The target was an XRE family transcriptional regulator from Burkholderiaceae, possibly a single domain of it.

Target sequence: MERHNRCFGRVLRRLRRDMHLSQKDLAVHAGVDRTYISLLELGRRSPTLESIVALAAALKIPLSRLFAELEVEIARDVD

Starting nanobody, numbered sequentially: DVQLQASGGGSVQAGGSLRLSCVASQNISLFYIVGWYRQVPGSQRERVALILSARTFYAGSVEGRFTISRDNAKNSIYLQMNNLKPEDSAVYYCRAMNKNSYWGQGTQVTVSS

Predicted starting complex, target first:
Amino acid sequence: MERHNRCFGRVLRRLRRDMHLSQKDLAVHAGVDRTYISLLELGRRSPTLESIVALAAALKIPLSRLFAELEVEIARDVD
Amino acid sequence: DVQLQASGGGSVQAGGSLRLSCVASQNISLFYIVGWYRQVPGSQRERVALILSARTFYAGSVEGRFTISRDNAKNSIYLQMNNLKPEDSAVYYCRAMNKNSYWGQGTQVTVSS
């Protein structure tokens, strides 16, 4: 769903910026292309499970925290 | 296609309780988001409570006093409202959502001091 991708992108951007990482920095840490990070943050790509795990590791947060942030963002977006 | 019928509103004194009910015309388990919203004339509809899958979210003004629940067997969404205050007076609308968003017609709650 476009809502979920949009919400994931906002969460990803917020977490990345909180760590003072560029999109390139995050891409290097997660082992993906910077363009992929850009598409994710714009909500134009649905993340794979593998990407979610790699991004959480690169952001040094547990998967449970990433999904808790996503739930909050979705709840905010439905209004 | 999906119809929501809200009921249970009424007049109560401050400190009182009411239980709102919302019955869906289809199996409510198909909606991963259900909620209650309220509106005072001249204002925008505001979220009161939401269930997202298994997690609940409440407006700060009602947390601790209101409880949202759902009963899939009865195709119903509930809002238990305790310790009601005059500022809780509004028309309350239930909402159910999957790809689309569906709204009930509303039920009036009036709390007098």
């Amino acid at each position: 769903m476009e809502r979920h991708n949009r919400c994931f992108g906002r969460v990803l951007r917020r977490l990345r910026r909180d760590m003072h990482l560029s999109q390139k920095d995050l891409a290097v840490h997660a082992g993906v292309d910077r363009t992929y990070i850009s598409l994710l943050e714009l909500g134009r790509r649905s993340p794979t499970l593998e990407s979610i795990v790699a991004l959480a590791a690169a952001l040094k947060i547990p998967l449970s925290r990433l999904f808790a942030e996503l739930e909050v963002e979705i709840a905010r977006d439905v209004d | 296609d999906v119809q929501l019928q809200a009921s249970g509103g009424g007049s109560v004194q401050a400190g009182g309780s009411l239980r709102l009910s919302c019955v869906a015309s289809q199996n409510i388990s198909l909606f991963y988001i259900v909620g209650w919203y309220r509106q005072v004339p001249g204002s925008q509809r505001e979220r009161v409570a939401l269930i997202l899958s298994a997690r609940t979210f409440y407006a700060g003004s009602v947390e601790g006093r209101f409880t949202i629940s759902r009963d899939n067997a009865k195709n119903s969404i509930y809002l238990q409202m305790n310790n009601l205050k005059p500022e809780d007076s509004a028309v309350y609308y239930c909402r159910a959502m999957n790809k689309n968003s569906y709204w009930g017609q509303g039920t009036q709650v009036t709390v007098s001091s």

All structures and binding effects described here were predicted, and none were measured.

## Candidate 1: R55S

In the starting design, which served as the template, the binder's CDR2 residue R55 formed a salt bridge with the target's E71. The R55S variant was predicted to be a far worse binder. It had no reliable pose, and the template was kept. In this setting, serine probably could not make up for the lost charge pair.

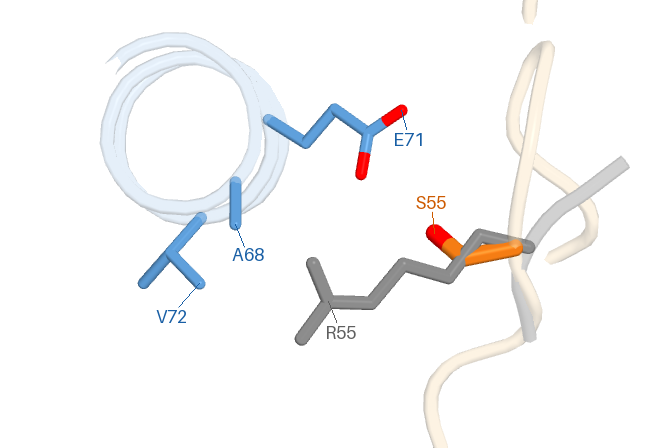
R55S overlaid on the template's pose near target A68, E71 and V72, with the old side chain gray, the new one orange and target residues blue. Each close-up shows one of several predicted models, with close polar atoms joined by dashes; the text goes by what most predictions agree on, which may be fewer bonds.

## Candidate 2: K99S

K99, in the binder's CDR3, lay against the target's M1. The K99S variant's predicted binding fell far below the template's. No dependable pose emerged, though serine may have been too short to replace the packing of lysine's hydrocarbon stem.

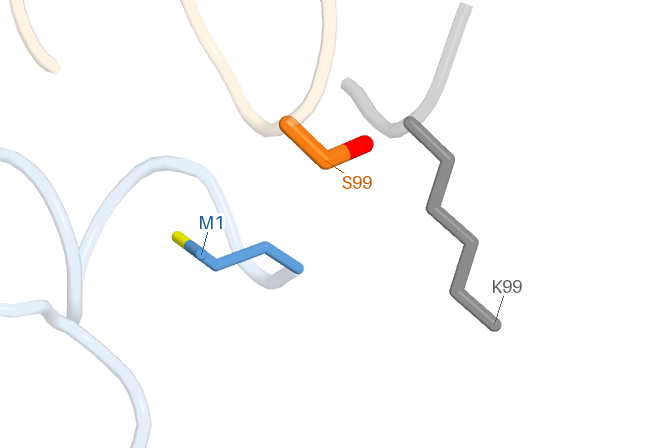
K99S beside target M1.

## Candidate 3: I33W, R55V, F57H, R95Y

The binder's I33 (CDR1) grazed target I74 and V78, R55 paired with E71, and F57 (CDR2) covered V72 and A75. R95 (CDR3) formed a salt bridge with D79 and hydrogen-bonded to the V78 backbone. With all four mutated, the binder was expected to bind far less readily. Its placement was uncertain, and losing both salt bridges was one plausible cause.

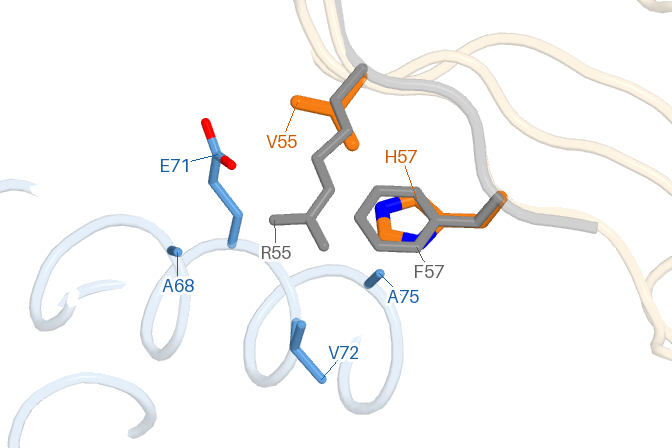
F57H and R55V overlaid on the template's pose near target A68, E71, V72 and A75.

## Candidate 4: Y32F, L52N, R55G, N98L

The binder's Y32 (CDR1) hydrogen-bonded to target H4, and L52 (CDR2) rested on E71 and I74. R55 paired with E71, while N98 (CDR3) only brushed M1. These mutations seemed to hurt predicted binding. No pose was convincing. Losing a hydroxyl, a nonpolar contact and a charge could each have contributed.

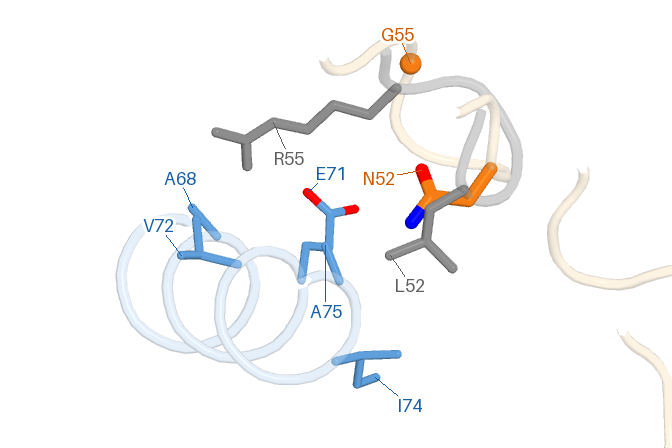
L52N and R55G overlaid on the template's pose near target E71, I74 and A75.

## Candidate 5: Y32F, I33A, A54S, K99G

The binder's Y32 bonded to target H4, I33 skimmed I74 and V78, and K99 touched M1. A54, in CDR2, had no lasting contact. This variant was modelled as a far worse binder than the template. Its pose was unresolved, perhaps because three mutations trimmed away atoms that had met the target.

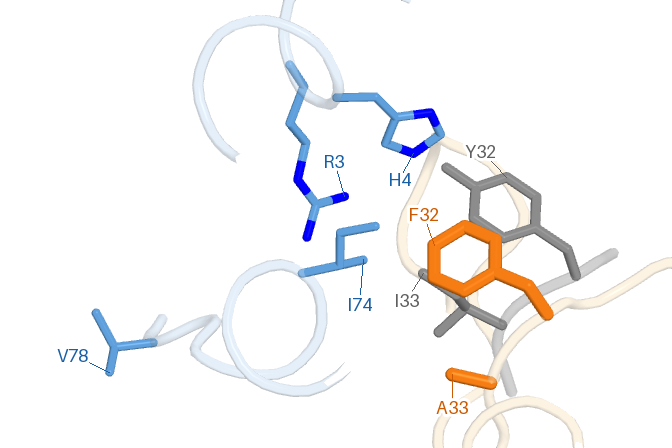
Y32F and I33A near target R3, H4, I74 and V78.

## Candidate 6: Y32R, L50P, R55H, R95P

The binder's L50 (CDR2) sat on target A75, while Y32, R55 and R95 made polar contacts with H4, E71 and D79, respectively. The variant's computed binding greatly underperformed the template's. It could not be placed with confidence. Besides the loss of both salt bridges, the prolines may have disrupted the nanobody's strands, since proline cannot donate a backbone hydrogen bond.

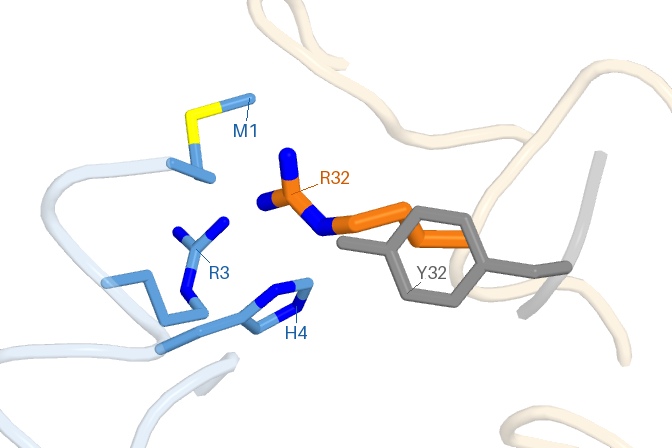
Y32R overlaid on the template's pose near target M1, R3 and H4.

## Candidate 7: L52F

The binder's L52 lay against E71 and I74 on a target helix. With L52F, the binder was predicted to bind far less readily. No trustworthy pose was found, but the rigid ring was probably too bulky for this spot.

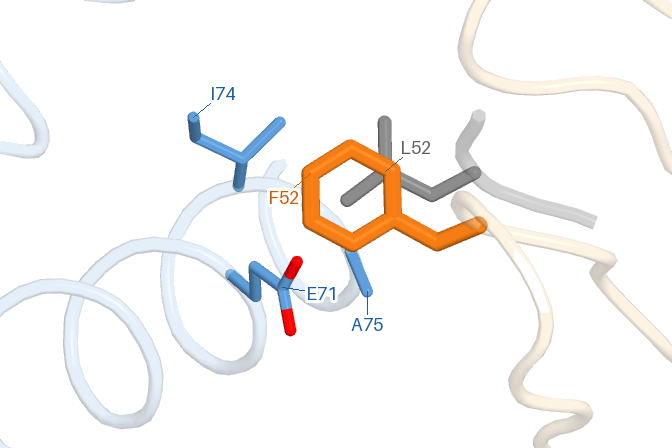
L52F near target E71, I74 and A75.

## Candidate 8: R55N

The binder's R55 supplied a positive charge opposite target E71. The R55N change seemed to hurt predicted binding badly, and the pose was uncertain. Asparagine can hydrogen-bond, but it is shorter and neutral, and apparently could not stand in for arginine in this template.

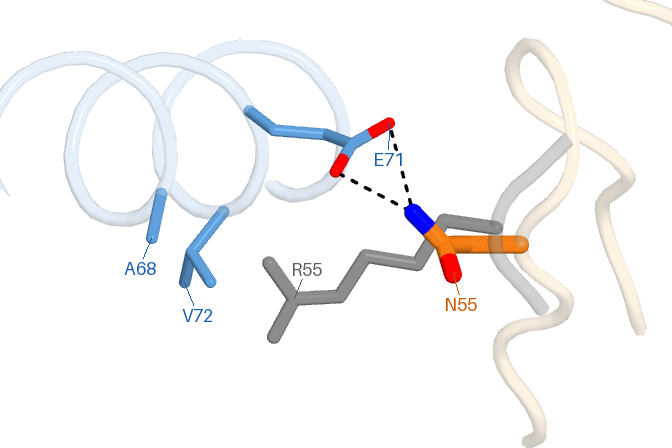
R55N near target A68, E71 and V72.

## Candidate 9: I33L, R55F, F57L, R95N

The binder's I33 lightly touched target I74 and V78, F57 covered V72 and A75, and R55 and R95 paired with E71 and D79. The variant was predicted to be a far worse binder than the template. No clear pose formed. Both acidic residues again lost their arginine partners, though no single mutation could be blamed.

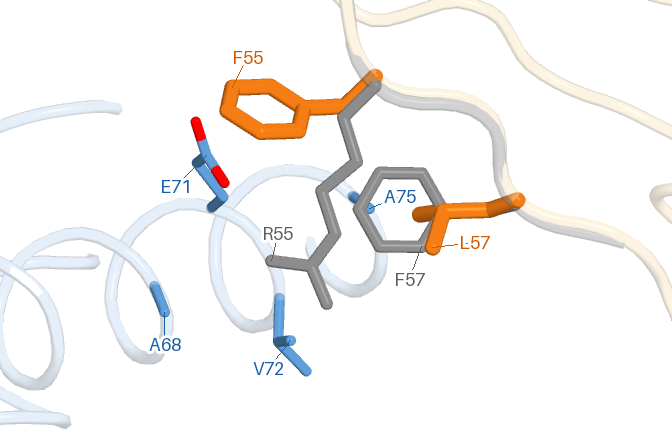
F57L and R55F overlaid on the template's pose near target A68, E71, V72 and A75.

## Candidate 10: L52V

The binder's L52 contacted target E71 and I74. The L52V variant's predicted binding outperformed the template's, and it became the new template.

V52 packed against I74 and A75. The binder also gained packing from I33 to I74, L50 to V78 and R55 to E71. It lost the hydrogen bonds from Y32 to H4 and from R95 to the V78 backbone, along with R47's packing against D79. The smaller nonpolar side chain probably let its neighbours settle closer to the helix, consistent with phenylalanine's poor showing.

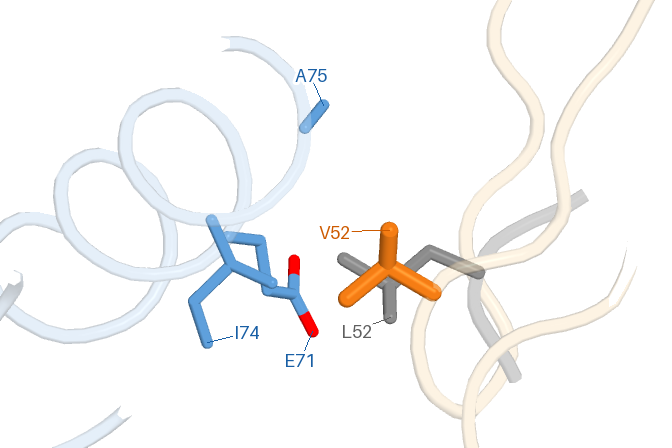
L52V near target E71, I74 and A75.

## Candidate 11: L50M, V52I, R55K, F57M

In the new template, L50 touched target A75 and V78, V52 touched I74 and A75, and F57 spanned E71, V72 and A75. R55 lay along E71, paired with its charge and hydrogen-bonded to the A68 backbone. With these mutations, the binder was expected to bind far less readily. It had no reliable pose. Charge and nonpolar character were preserved, suggesting that side-chain shape mattered too.

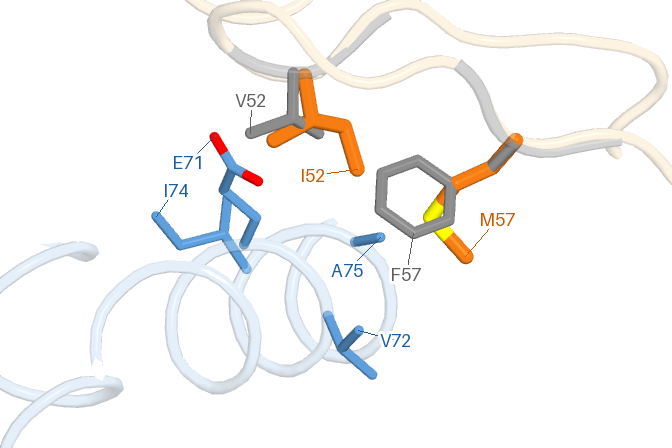
V52I and F57M overlaid on the template's pose near target E71, V72, I74 and A75.

## Candidate 12: M97I

M97, in the binder's CDR3, rested on target V78. The M97I change seemed to help predicted binding and was carried into the template. I97 touched the same valine, so the contacts did not explain the gain. Its stiffer, branched side chain may have cost less to hold in place.

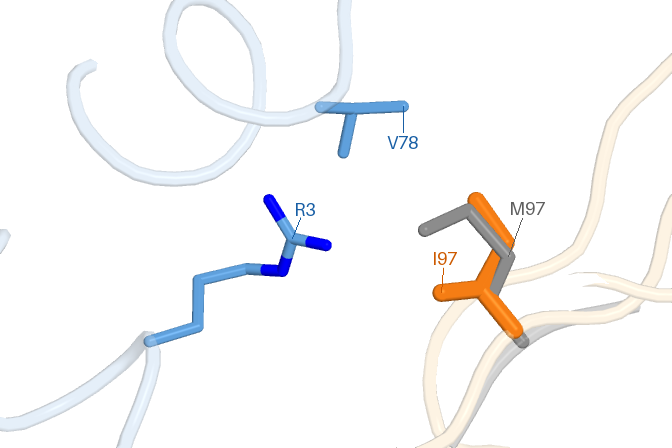
M97I near target R3 and V78.

## Candidate 13: I33V, S53Y, R55S, S101D

The binder's I33 packed against target I74 and V78, while R55 engaged E71 and the A68 backbone. Neither S53 (CDR2) nor S101 (CDR3) had a stable contact. The variant was predicted to be a better binder and became the template.

Y53 packed against H4 and E71 and hydrogen-bonded to H4. S55 nestled against E71, hydrogen-bonding to it through both backbone and side chain. V33 only grazed its partners, and D101 made no lasting contact. Elsewhere, Y32 gained a hydrogen bond to R3 and packing against H4, and V52 reached E71 while F57 lost it.

R55S alone had fared far worse in the starting design, so its effect evidently depended on its surroundings. Y53 may have compensated for the missing arginine, but no mutation in this set could be credited alone.

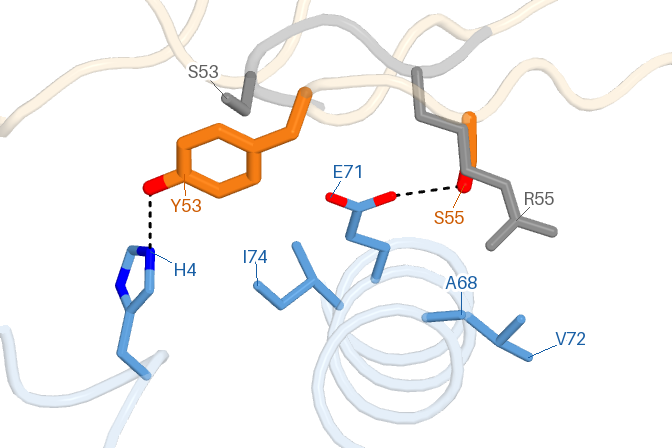
R55S and S53Y near target H4, A68, E71, V72 and I74.

## Candidate 14: V33F, Y53R, S55G, F57Y

The binder's V33 brushed target I74 and V78, Y53 spanned H4 and E71, S55 bonded to E71, and F57 covered V72 and A75. The variant's predicted binding fell far short of the template's. Its pose was unresolved. Crowding at 33 or the loss of side-chain contacts at 53 and 55 could have been responsible.

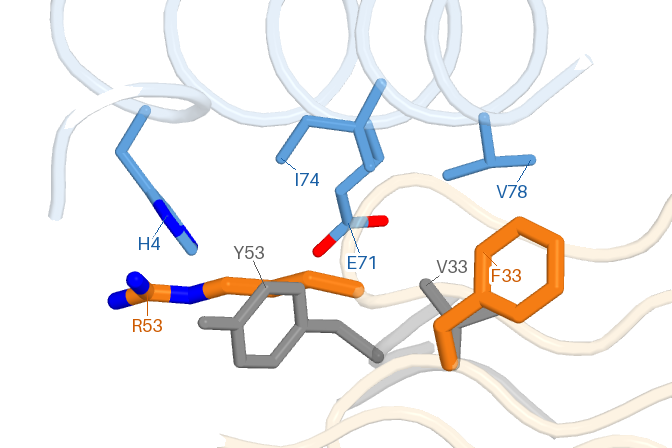
Y53R and V33F overlaid on the template's pose near target H4, E71, I74 and V78.

## Candidate 15: Y53R

The binder's Y53 lay against target H4 and E71 and hydrogen-bonded to H4. With Y53R alone, the binder was modelled to bind far less readily. No dependable pose emerged. Arginine could in principle pair with E71, but this template probably relied on tyrosine's ring and hydroxyl.

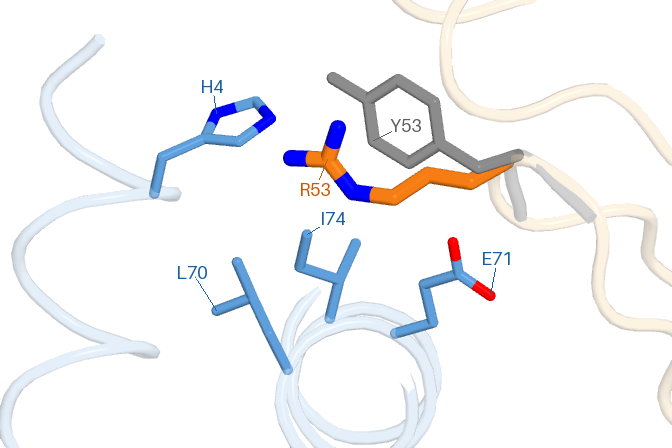
Y53R overlaid on the template's pose near target H4, L70, E71 and I74.

## Candidate 16: S55K

The binder's S55 held target E71 through packing and hydrogen bonds. The S55K change seemed to hurt predicted binding severely. K55 still touched E71, but lost the hydrogen bonds and formed no salt bridge. A positive charge was apparently no substitute for serine's close fit here.

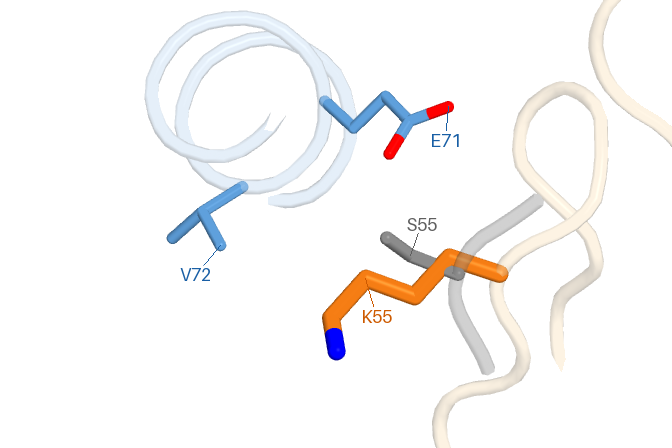
S55K near target E71 and V72.

## The final design

Candidate 13 was the best overall, carrying I33V, L52V, S53Y, R55S, M97I and S101D. It was predicted to bind far better than the starting design, with moderate confidence in its interface.

Final sequence: DVQLQASGGGSVQAGGSLRLSCVASQNISLFYVVGWYRQVPGSQRERVALIVYASTFYAGSVEGRFTISRDNAKNSIYLQMNNLKPEDSAVYYCRAINKNDYWGQGTQVTVSS

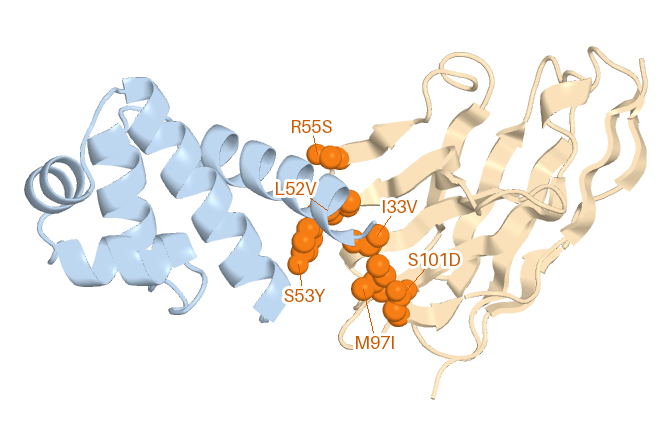
The final complex, with the target pale blue, the binder pale orange and side chains that differ from the start as orange spheres.

## What the target wanted

The predictions favored nonpolar cover for the target's helical V72, I74, A75 and V78, supplied by the binder's L50, V52, F57 and I97. Valine was preferred over leucine at 52, and isoleucine over methionine at 97.

Polar contacts flanked this patch. The binder's Y32 and Y53 engaged target R3 and H4, while E71 accepted either R55 or, in the later setting with Y53, S55. Target D79 formed salt bridges with R95 and framework R47, and a hydrogen bond with framework Y37. R47 and Y37 were never varied, and R95 was changed only alongside other residues.

The predictions disfavored a bulky ring at 52, serine at 99, and serine or asparagine at 55 in the starting setting. In the final setting, they also disfavored arginine at 53 and lysine at 55, despite the nearby negative charge of E71.